# Reading a minibinder interface, edit by edit

The starting design is a 78-residue minibinder that rests its first and third helices against an immunity protein 45 domain-containing protein from Pseudomonadota.

Target: MKWSKLIDFDEQYLQRGYLLKFKAHYPFEEEVIMMLAEAPDKDGFALITISGYKAGINCYQKLPVSEITKDWLIFNWKKWVWPESELDDVFVRSQLNYDEI

Starting binder: SSKAEAKALIAEAENEYKKLRKKLKDDPPKDEKEREAIFAMIEKIRGLLAKAKKLGGDKDDIQAIANKVNLIFAHIEN

Co-folded model of the target and the binder:
Amino acid sequence: MKWSKLIDFDEQYLQRGYLLKFKAHYPFEEEVIMMLAEAPDKDGFALITISGYKAGINCYQKLPVSEITKDWLIFNWKKWVWPESELDDVFVRSQLNYDEI
Amino acid sequence: SSKAEAKALIAEAENEYKKLRKKLKDDPPKDEKEREAIFAMIEKIRGLLAKAKKLGGDKDDIQAIANKVNLIFAHIEN
Repeated sequence: MKWSKLIDFDEQYLQRGYLLKFKAHYPFEEEVIMMLAEAPDKDGFALITISGYKAGINCYQKLPVSEITKDWLIFNWKKWVWPESELDDVFVRSQLNYDEI
Repeated sequence: SSKAEAKALIAEAENEYKKLRKKLKDDPPKDEKEREAIFAMIEKIRGLLAKAKKLGGDKDDIQAIANKVNLIFAHIEN
């Protein structure tokens, strides 16, 4: 399983199932992984926590765009995802595949 | 104007959210009374955002704060 720094990611677009990893604090665990998912209203994308004891809680963070570019996400990370992140400490990868379970 | 008033409410909500985040980081709640204080802060932010929405505030600005507050609430409750 290979993580890239978001700022070094070599793809222009992120897709459903892509994962984002970043450091956090109470009430979150020290490290959080979120998955980029289809928004529940089927209009664009949302983030959902998939790591740790809180995995799968029913809290979708709807994003305001119909497609997610790396540059949009870098520029909007603090407003829309996590204001306390150091952007060089945010990691991204493609979808998990079956052989990684 | 109502949009200027909404903008001020969104700014106040952002400030309250920053205070909430700092408090959770620096002084996590240790008992139910302290948890109730956290929930009161969350309800204050939600109230400011609801007022801003009624006054035609920027939908994305409101949603961005709501997302982050709702995420905190969900993680505390679960």

Helix 3 supplies most of the interface, running from the target's Lys79 and Trp80, past its Gln61, to its Pro27, Phe28 and Cys59. Helix 1 and the following loop cover the target's His25, Tyr26, Pro83 and Glu84.

Every structure here, and every gain, loss or tie, is a computational estimate rather than a measurement. Each variant is made from the best design so far, called the parent. Residues belong to the binder unless assigned to the target.

## 1. Leu24→Met/Ile76→Pro

Leu24 in helix 1 touches target Tyr26, and Ile76 in helix 3 touches target Pro27. For this variant, binding probably deteriorates sharply. No reliable bound arrangement emerges. Proline may disrupt the end of helix 3, but either edit could be responsible.

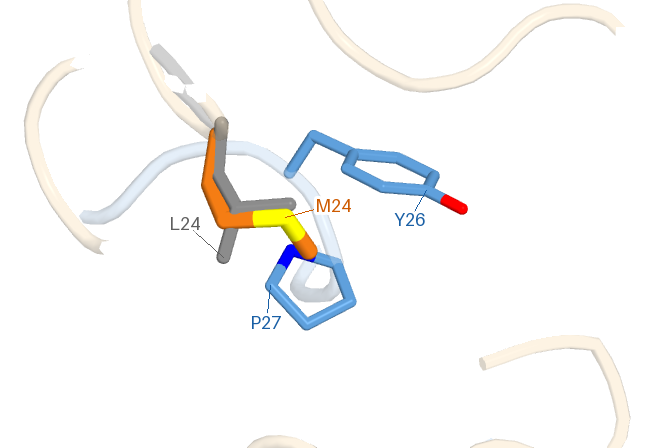
Leu24→Met near target Tyr26 and Pro27, with the old side chain gray, the new one orange and target residues blue. The close-ups each come from a single predicted structure, whose polar contacts are dashed; the text counts only contacts that most of the models share.

## 2. Arg21→Leu

Arg21 in helix 1 lies against target Pro83 and forms a salt bridge with target Glu84. Leucine versus the parent: predicted stronger, so this variant becomes the parent. Leu21 keeps both neighbors and adds target Trp82, suggesting that nonpolar packing is worth more here than the charge pair.

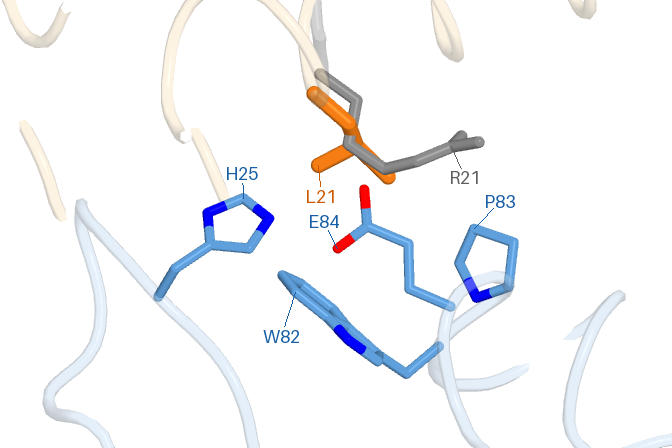
Arg21→Leu beside target Trp82, Pro83 and Glu84.

## 3. Gln63→Arg

Gln63 in helix 3 leans on target Trp80. The variant is computed to perform on par with the parent and is not kept. Arginine touches the same ring, and its charge apparently adds little.

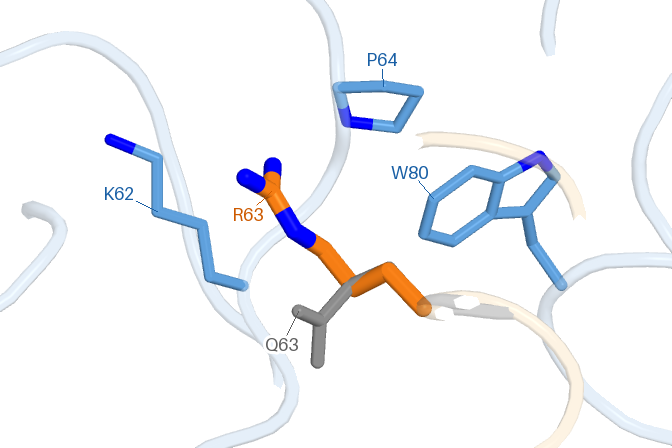
Gln63→Arg near target Lys62, Pro64 and Trp80.

## 4. Leu21→Tyr/Asp61→Gln

Leu21 covers target Trp82, Pro83 and Glu84, while Asp61 in helix 3 pairs with target Lys79. Binding probably weakens greatly. Tyrosine adds contact with target His25 and hydrogen bonding to target Glu84, but Gln61 only grazes the lysine. The lost salt bridge or the bulkier ring may outweigh those additions.

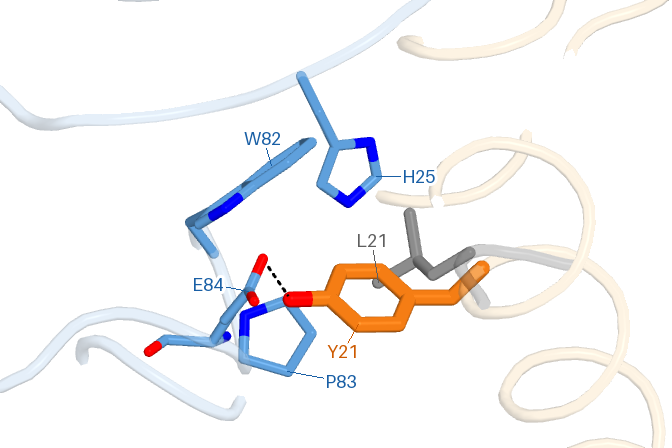
Leu21→Tyr among target His25, Trp82, Pro83 and Glu84.

## 5. Ala64→Ile

Ala64 in helix 3 sits against target Lys79 and Trp80. Isoleucine versus the parent: predicted much weaker. It touches the same pair, but Asp60 and Gln63 leave the tryptophan and Lys68 stops packing against the target lysine. The branched side chain seems to wedge the helix away.

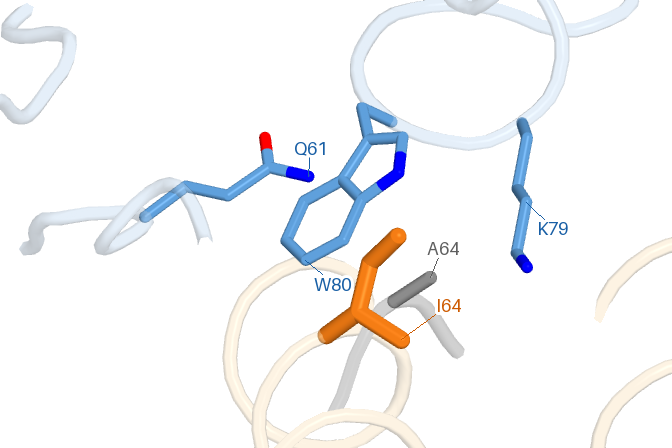
Ala64→Ile beside target Lys79 and Trp80.

## 6. Lys25→Arg/Lys68→Pro

Lys25 in helix 1 touches target His25. Lys68 in helix 3 contacts target Lys79 and Trp80, hydrogen-bonding to the former's backbone. The variant is modelled to perform far better than the parent, and both edits carry forward.

Arg25 keeps its histidine contact and adds a salt bridge to target Glu84, the partner Arg21 once had. Pro68 only brushes target Gln61. Gln63 gains target Lys62, Leu71 gains target Cys59, and a backbone hydrogen bond to target Lys54 passes to Ala74 from His75, which also loses target Thr49 and Ile57. Proline usually strains a helix, but here it may reseat helix 3 favorably. Neither edit can be credited alone.

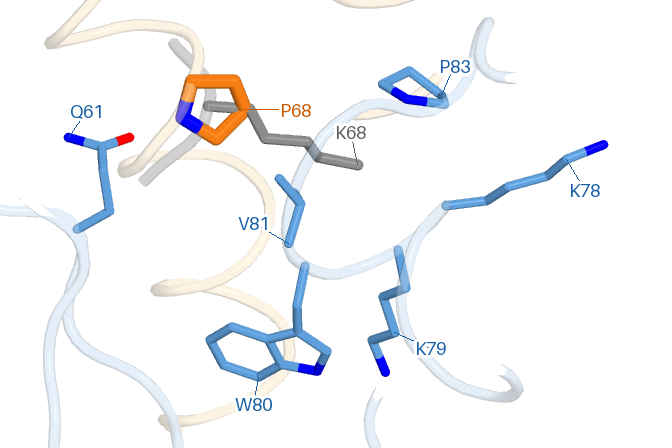
Lys68→Pro near target Gln61, Lys79 and Trp80.

## 7. Leu24→Phe

Leu24 rests on target Tyr26. With phenylalanine, binding probably deteriorates severely. The binder can no longer be placed with confidence, so contacts offer no explanation, although a rigid ring may simply not fit.

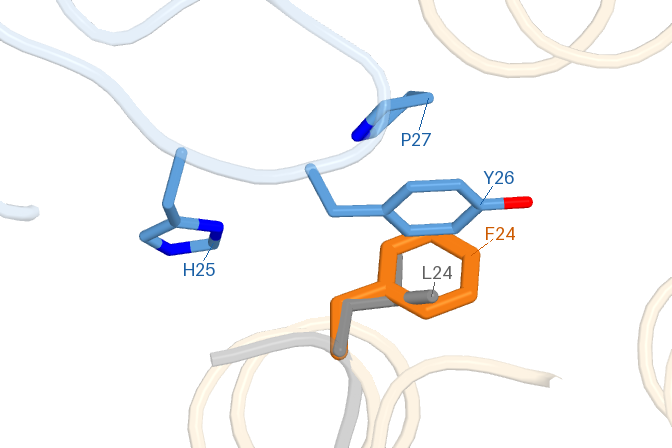
Leu24→Phe near target His25, Tyr26 and Pro27.

## 8. Glu34→Gly

Glu34 in helix 2 has no lasting target contact. Glycine versus the parent: predicted equivalent, and the parent stays. Gly34 is likewise off the interface, which may explain the tolerance.

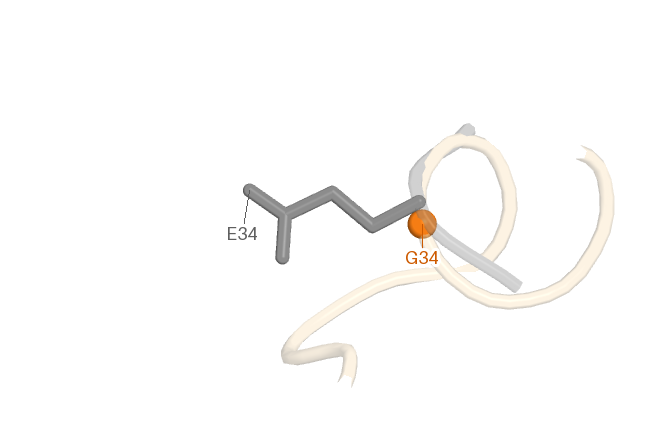
Glu34→Gly, with no target residue close enough to draw.

## 9. Ala40→Gly

Ala40, also in helix 2, holds no steady contact with the target. The variant is expected to match the parent and is not adopted. Glycine gains no partner, and its tendency to loosen helices seems to cost little here.

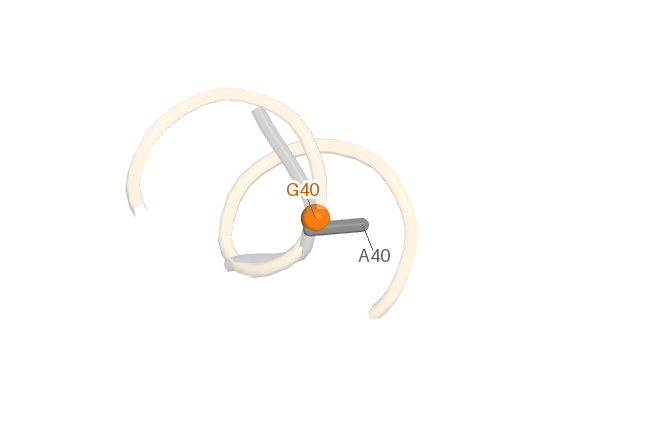
Ala40→Gly, with no target residue nearby.

## 10. Asp61→Val/Leu71→Met

Asp61 pairs with target Lys79, and Leu71 in helix 3 nestles among target Phe28, Cys59 and Gln61. Binding probably falls steeply. Valine loses the salt bridge, methionine loses the cysteine, and Leu21 parts from target Trp82. Both variants that replace Asp61 fare badly, hinting that its charge matters, though neither isolates it.

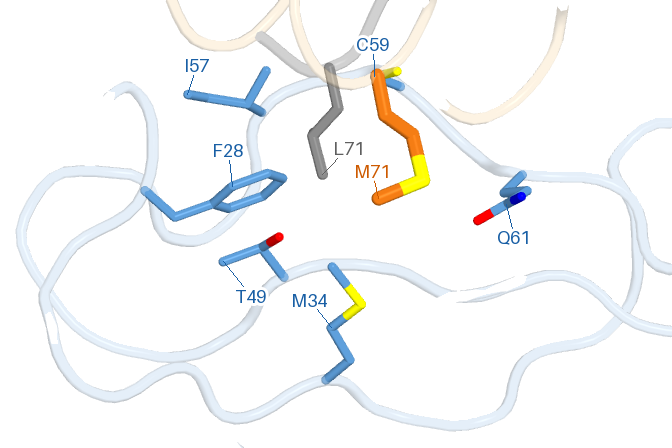
Leu71→Met among target Phe28, Cys59 and Gln61.

## 11. Ser2→Asn

Ser2, at the start of helix 1, has no stable target contact. Asparagine versus the parent: predicted far weaker. Asn2 has none either, yet Gln63 loses target Lys62 and Ala74 its bond to target Lys54. The contacts do not explain how this distant edit acts.

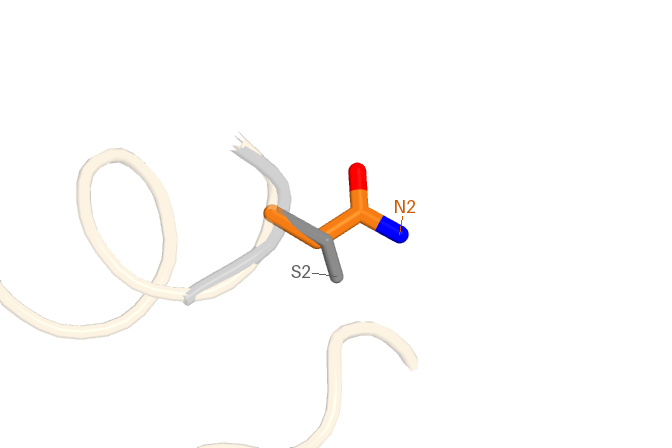
Ser2→Asn, with no target residue within drawing range.

## 12. Asn67→Asp/Leu71→Val

Asn67 in helix 3 hydrogen-bonds with target Gln61 and the backbone of target Lys62, while Leu71 contacts target Phe28, Cys59 and Gln61. The variant is computed to perform far worse than the parent. Asp67 holds no steady contact, and Val71 meets target Pro83 instead, suggesting a shifted binder. Aspartate's side chain cannot donate a hydrogen bond and valine has less reach, so either could loosen the helix's hold.

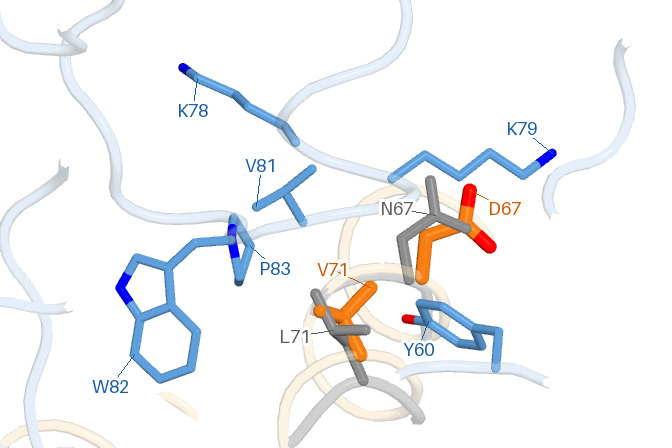
Asn67→Asp/Leu71→Val, with the old binder laid onto the new pose, near target Tyr60, Trp82 and Pro83.

## 13. Pro68→Lys/Ile76→Val

Pro68 grazes target Gln61, and Ile76 covers target Tyr26 and Pro27. Binding probably deteriorates greatly. Valine keeps both partners and Lys68 regains target Lys79 and Trp80, but Gln63 loses target Lys62 and the bond to target Lys54 returns to His75. Helix 3 may slip back to its earlier seating, with the smaller valine perhaps adding a cost.

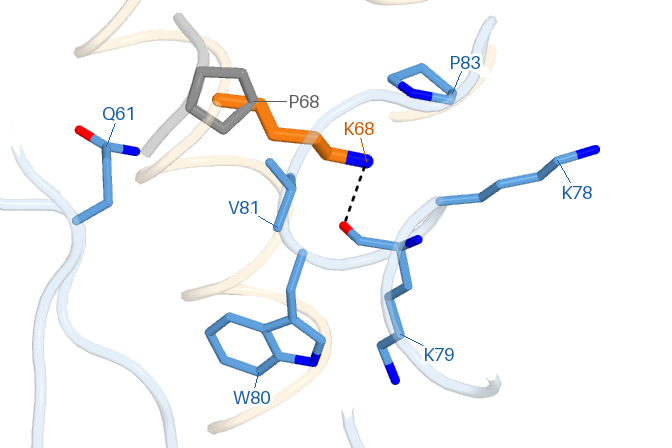
Pro68→Lys near target Gln61, Lys79 and Trp80.

## 14. Asn67→Leu

Asn67 hydrogen-bonds with target Gln61 and Lys62. Leucine versus the parent: predicted much weaker. Leu67 touches that lysine without hydrogen bonding, and Leu71 loses the glutamine. Because leucine is similar in size to asparagine, the polar amide is probably what this site needs.

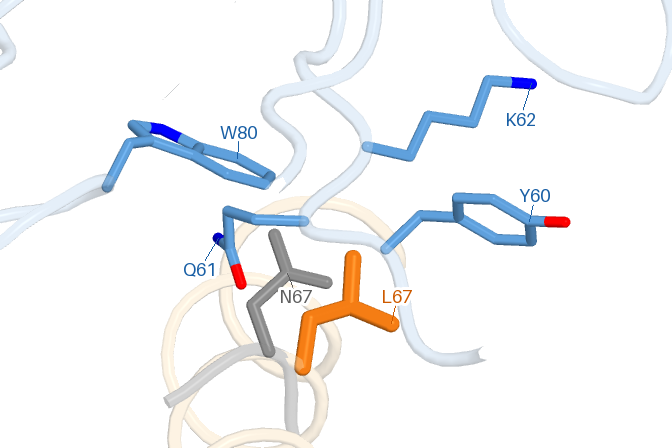
Asn67→Leu beside target Gln61 and Lys62.

## 15. Lys7→Glu/Pro68→Lys

Lys7 in helix 1 has no steady target partner, and Pro68 lightly touches target Gln61. The variant is modelled to perform worse than the parent. Glu7 stays off the interface, while Lys68 recovers its old contacts and the gains that Gln63, Leu71 and Ala74 made in variant 6 vanish. Removing proline is the likelier cause, though distant edits can matter too.

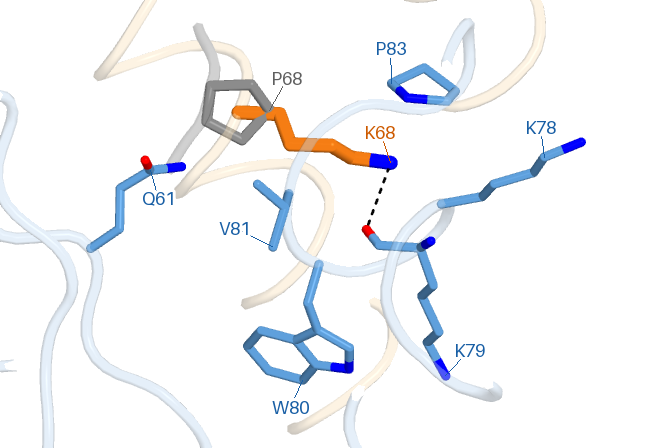
Pro68→Lys with target Gln61, Lys79 and Trp80.

## 16. Arg25→Lys/Ile72→Leu

Arg25 touches target His25 and pairs with target Glu84, while Ile72 in helix 3 lies on target Pro27 and Phe28. Binding probably weakens sharply. The shorter lysine loses the salt bridge, and Leu72 trades the phenylalanine for target Trp82. Reach, shape or both may matter even when charge and hydrophobicity are preserved.

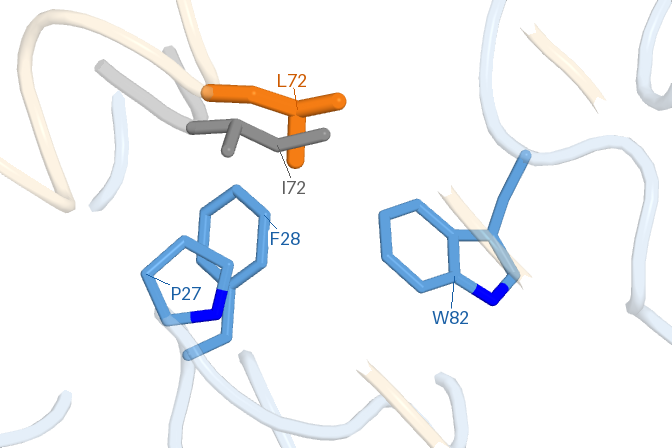
Ile72→Leu among target Pro27, Phe28 and Trp82.

## 17. Ala64→Ile/Asn78→His

Ala64 abuts target Lys79 and Trp80, and the terminal Asn78 skims target Lys54. This pair versus the parent: predicted far weaker. His78 reaches target Ile57 and Ile64 keeps alanine's neighbors, but Asp61 loses its salt bridge. As in variant 5, bulk at position 64 seems to displace nearby contacts.

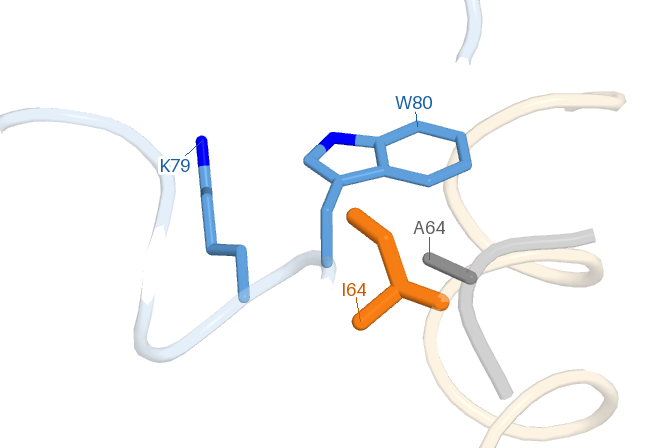
Ala64→Ile against target Lys79 and Trp80.

## 18. Arg35→Lys/Pro68→Lys

Arg35 in helix 2 just reaches target Tyr26, as Pro68 does target Gln61. The variant is expected to perform worse than the parent. Lys35 keeps that faint contact, while helix 3 rearranges its contacts as in variant 15. The same pattern with different companion edits suggests that proline helps by positioning its neighbors.

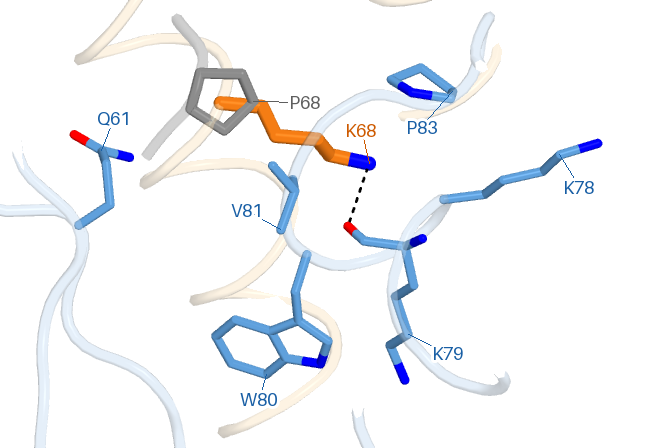
Pro68→Lys beside target Gln61, Lys79 and Trp80.

## 19. His75→Asn

His75 in helix 3 lies against target Pro27, Phe28 and Lys54. With asparagine, binding probably deteriorates greatly. Those neighbors remain, but Asn67 loses its hydrogen bonds and Gln63 leaves target Lys62. The histidine ring may help hold the whole helix in register.

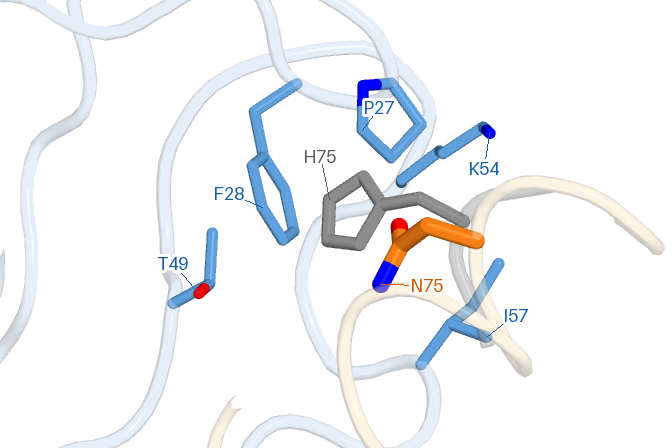
His75→Asn among target Pro27, Phe28 and Lys54.

## What this target wants

The best design is variant 6, which carries Arg21→Leu/Lys25→Arg/Lys68→Pro. Its interface is confidently modelled, and it is predicted to bind far better than the starting design.

Final binder: SSKAEAKALIAEAENEYKKLLKKLRDDPPKDEKEREAIFAMIEKIRGLLAKAKKLGGDKDDIQAIANPVNLIFAHIEN

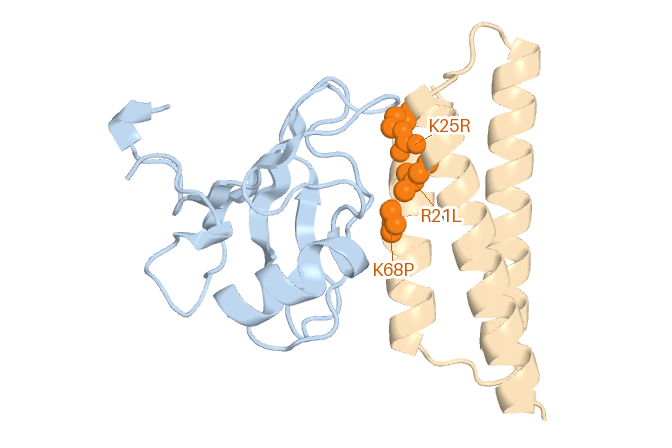
The final complex, with the target pale blue, the binder pale orange and the changed side chains Leu21, Arg25 and Pro68 as orange spheres.

On helix 1, the predictions favor dividing the work: nonpolar Leu21 covers target Trp82 and Pro83, long, positively charged Arg25 reaches target Glu84, and aliphatic Leu24 rests on target Tyr26.

On helix 3, they favor a small residue at 64 against target Lys79 and Trp80, a hydrogen-bonding amide at 67 for target Gln61 and Lys62, and histidine at 75 against target Pro27 and Phe28. They also support an acid at 61 facing target Lys79, proline at 68, and the particular nonpolar shapes of Leu71, Ile72 and Ile76, though this evidence, like that for Arg25, comes only from paired edits.

The predictions tolerate arginine at 63 and glycine at 34 or 40. They argue against bulk at 64, phenylalanine at 24, removing the amide at 67, and assuming that a conservative or distant edit is harmless. Above all, they favor side chains that let the neighboring contacts stay in place.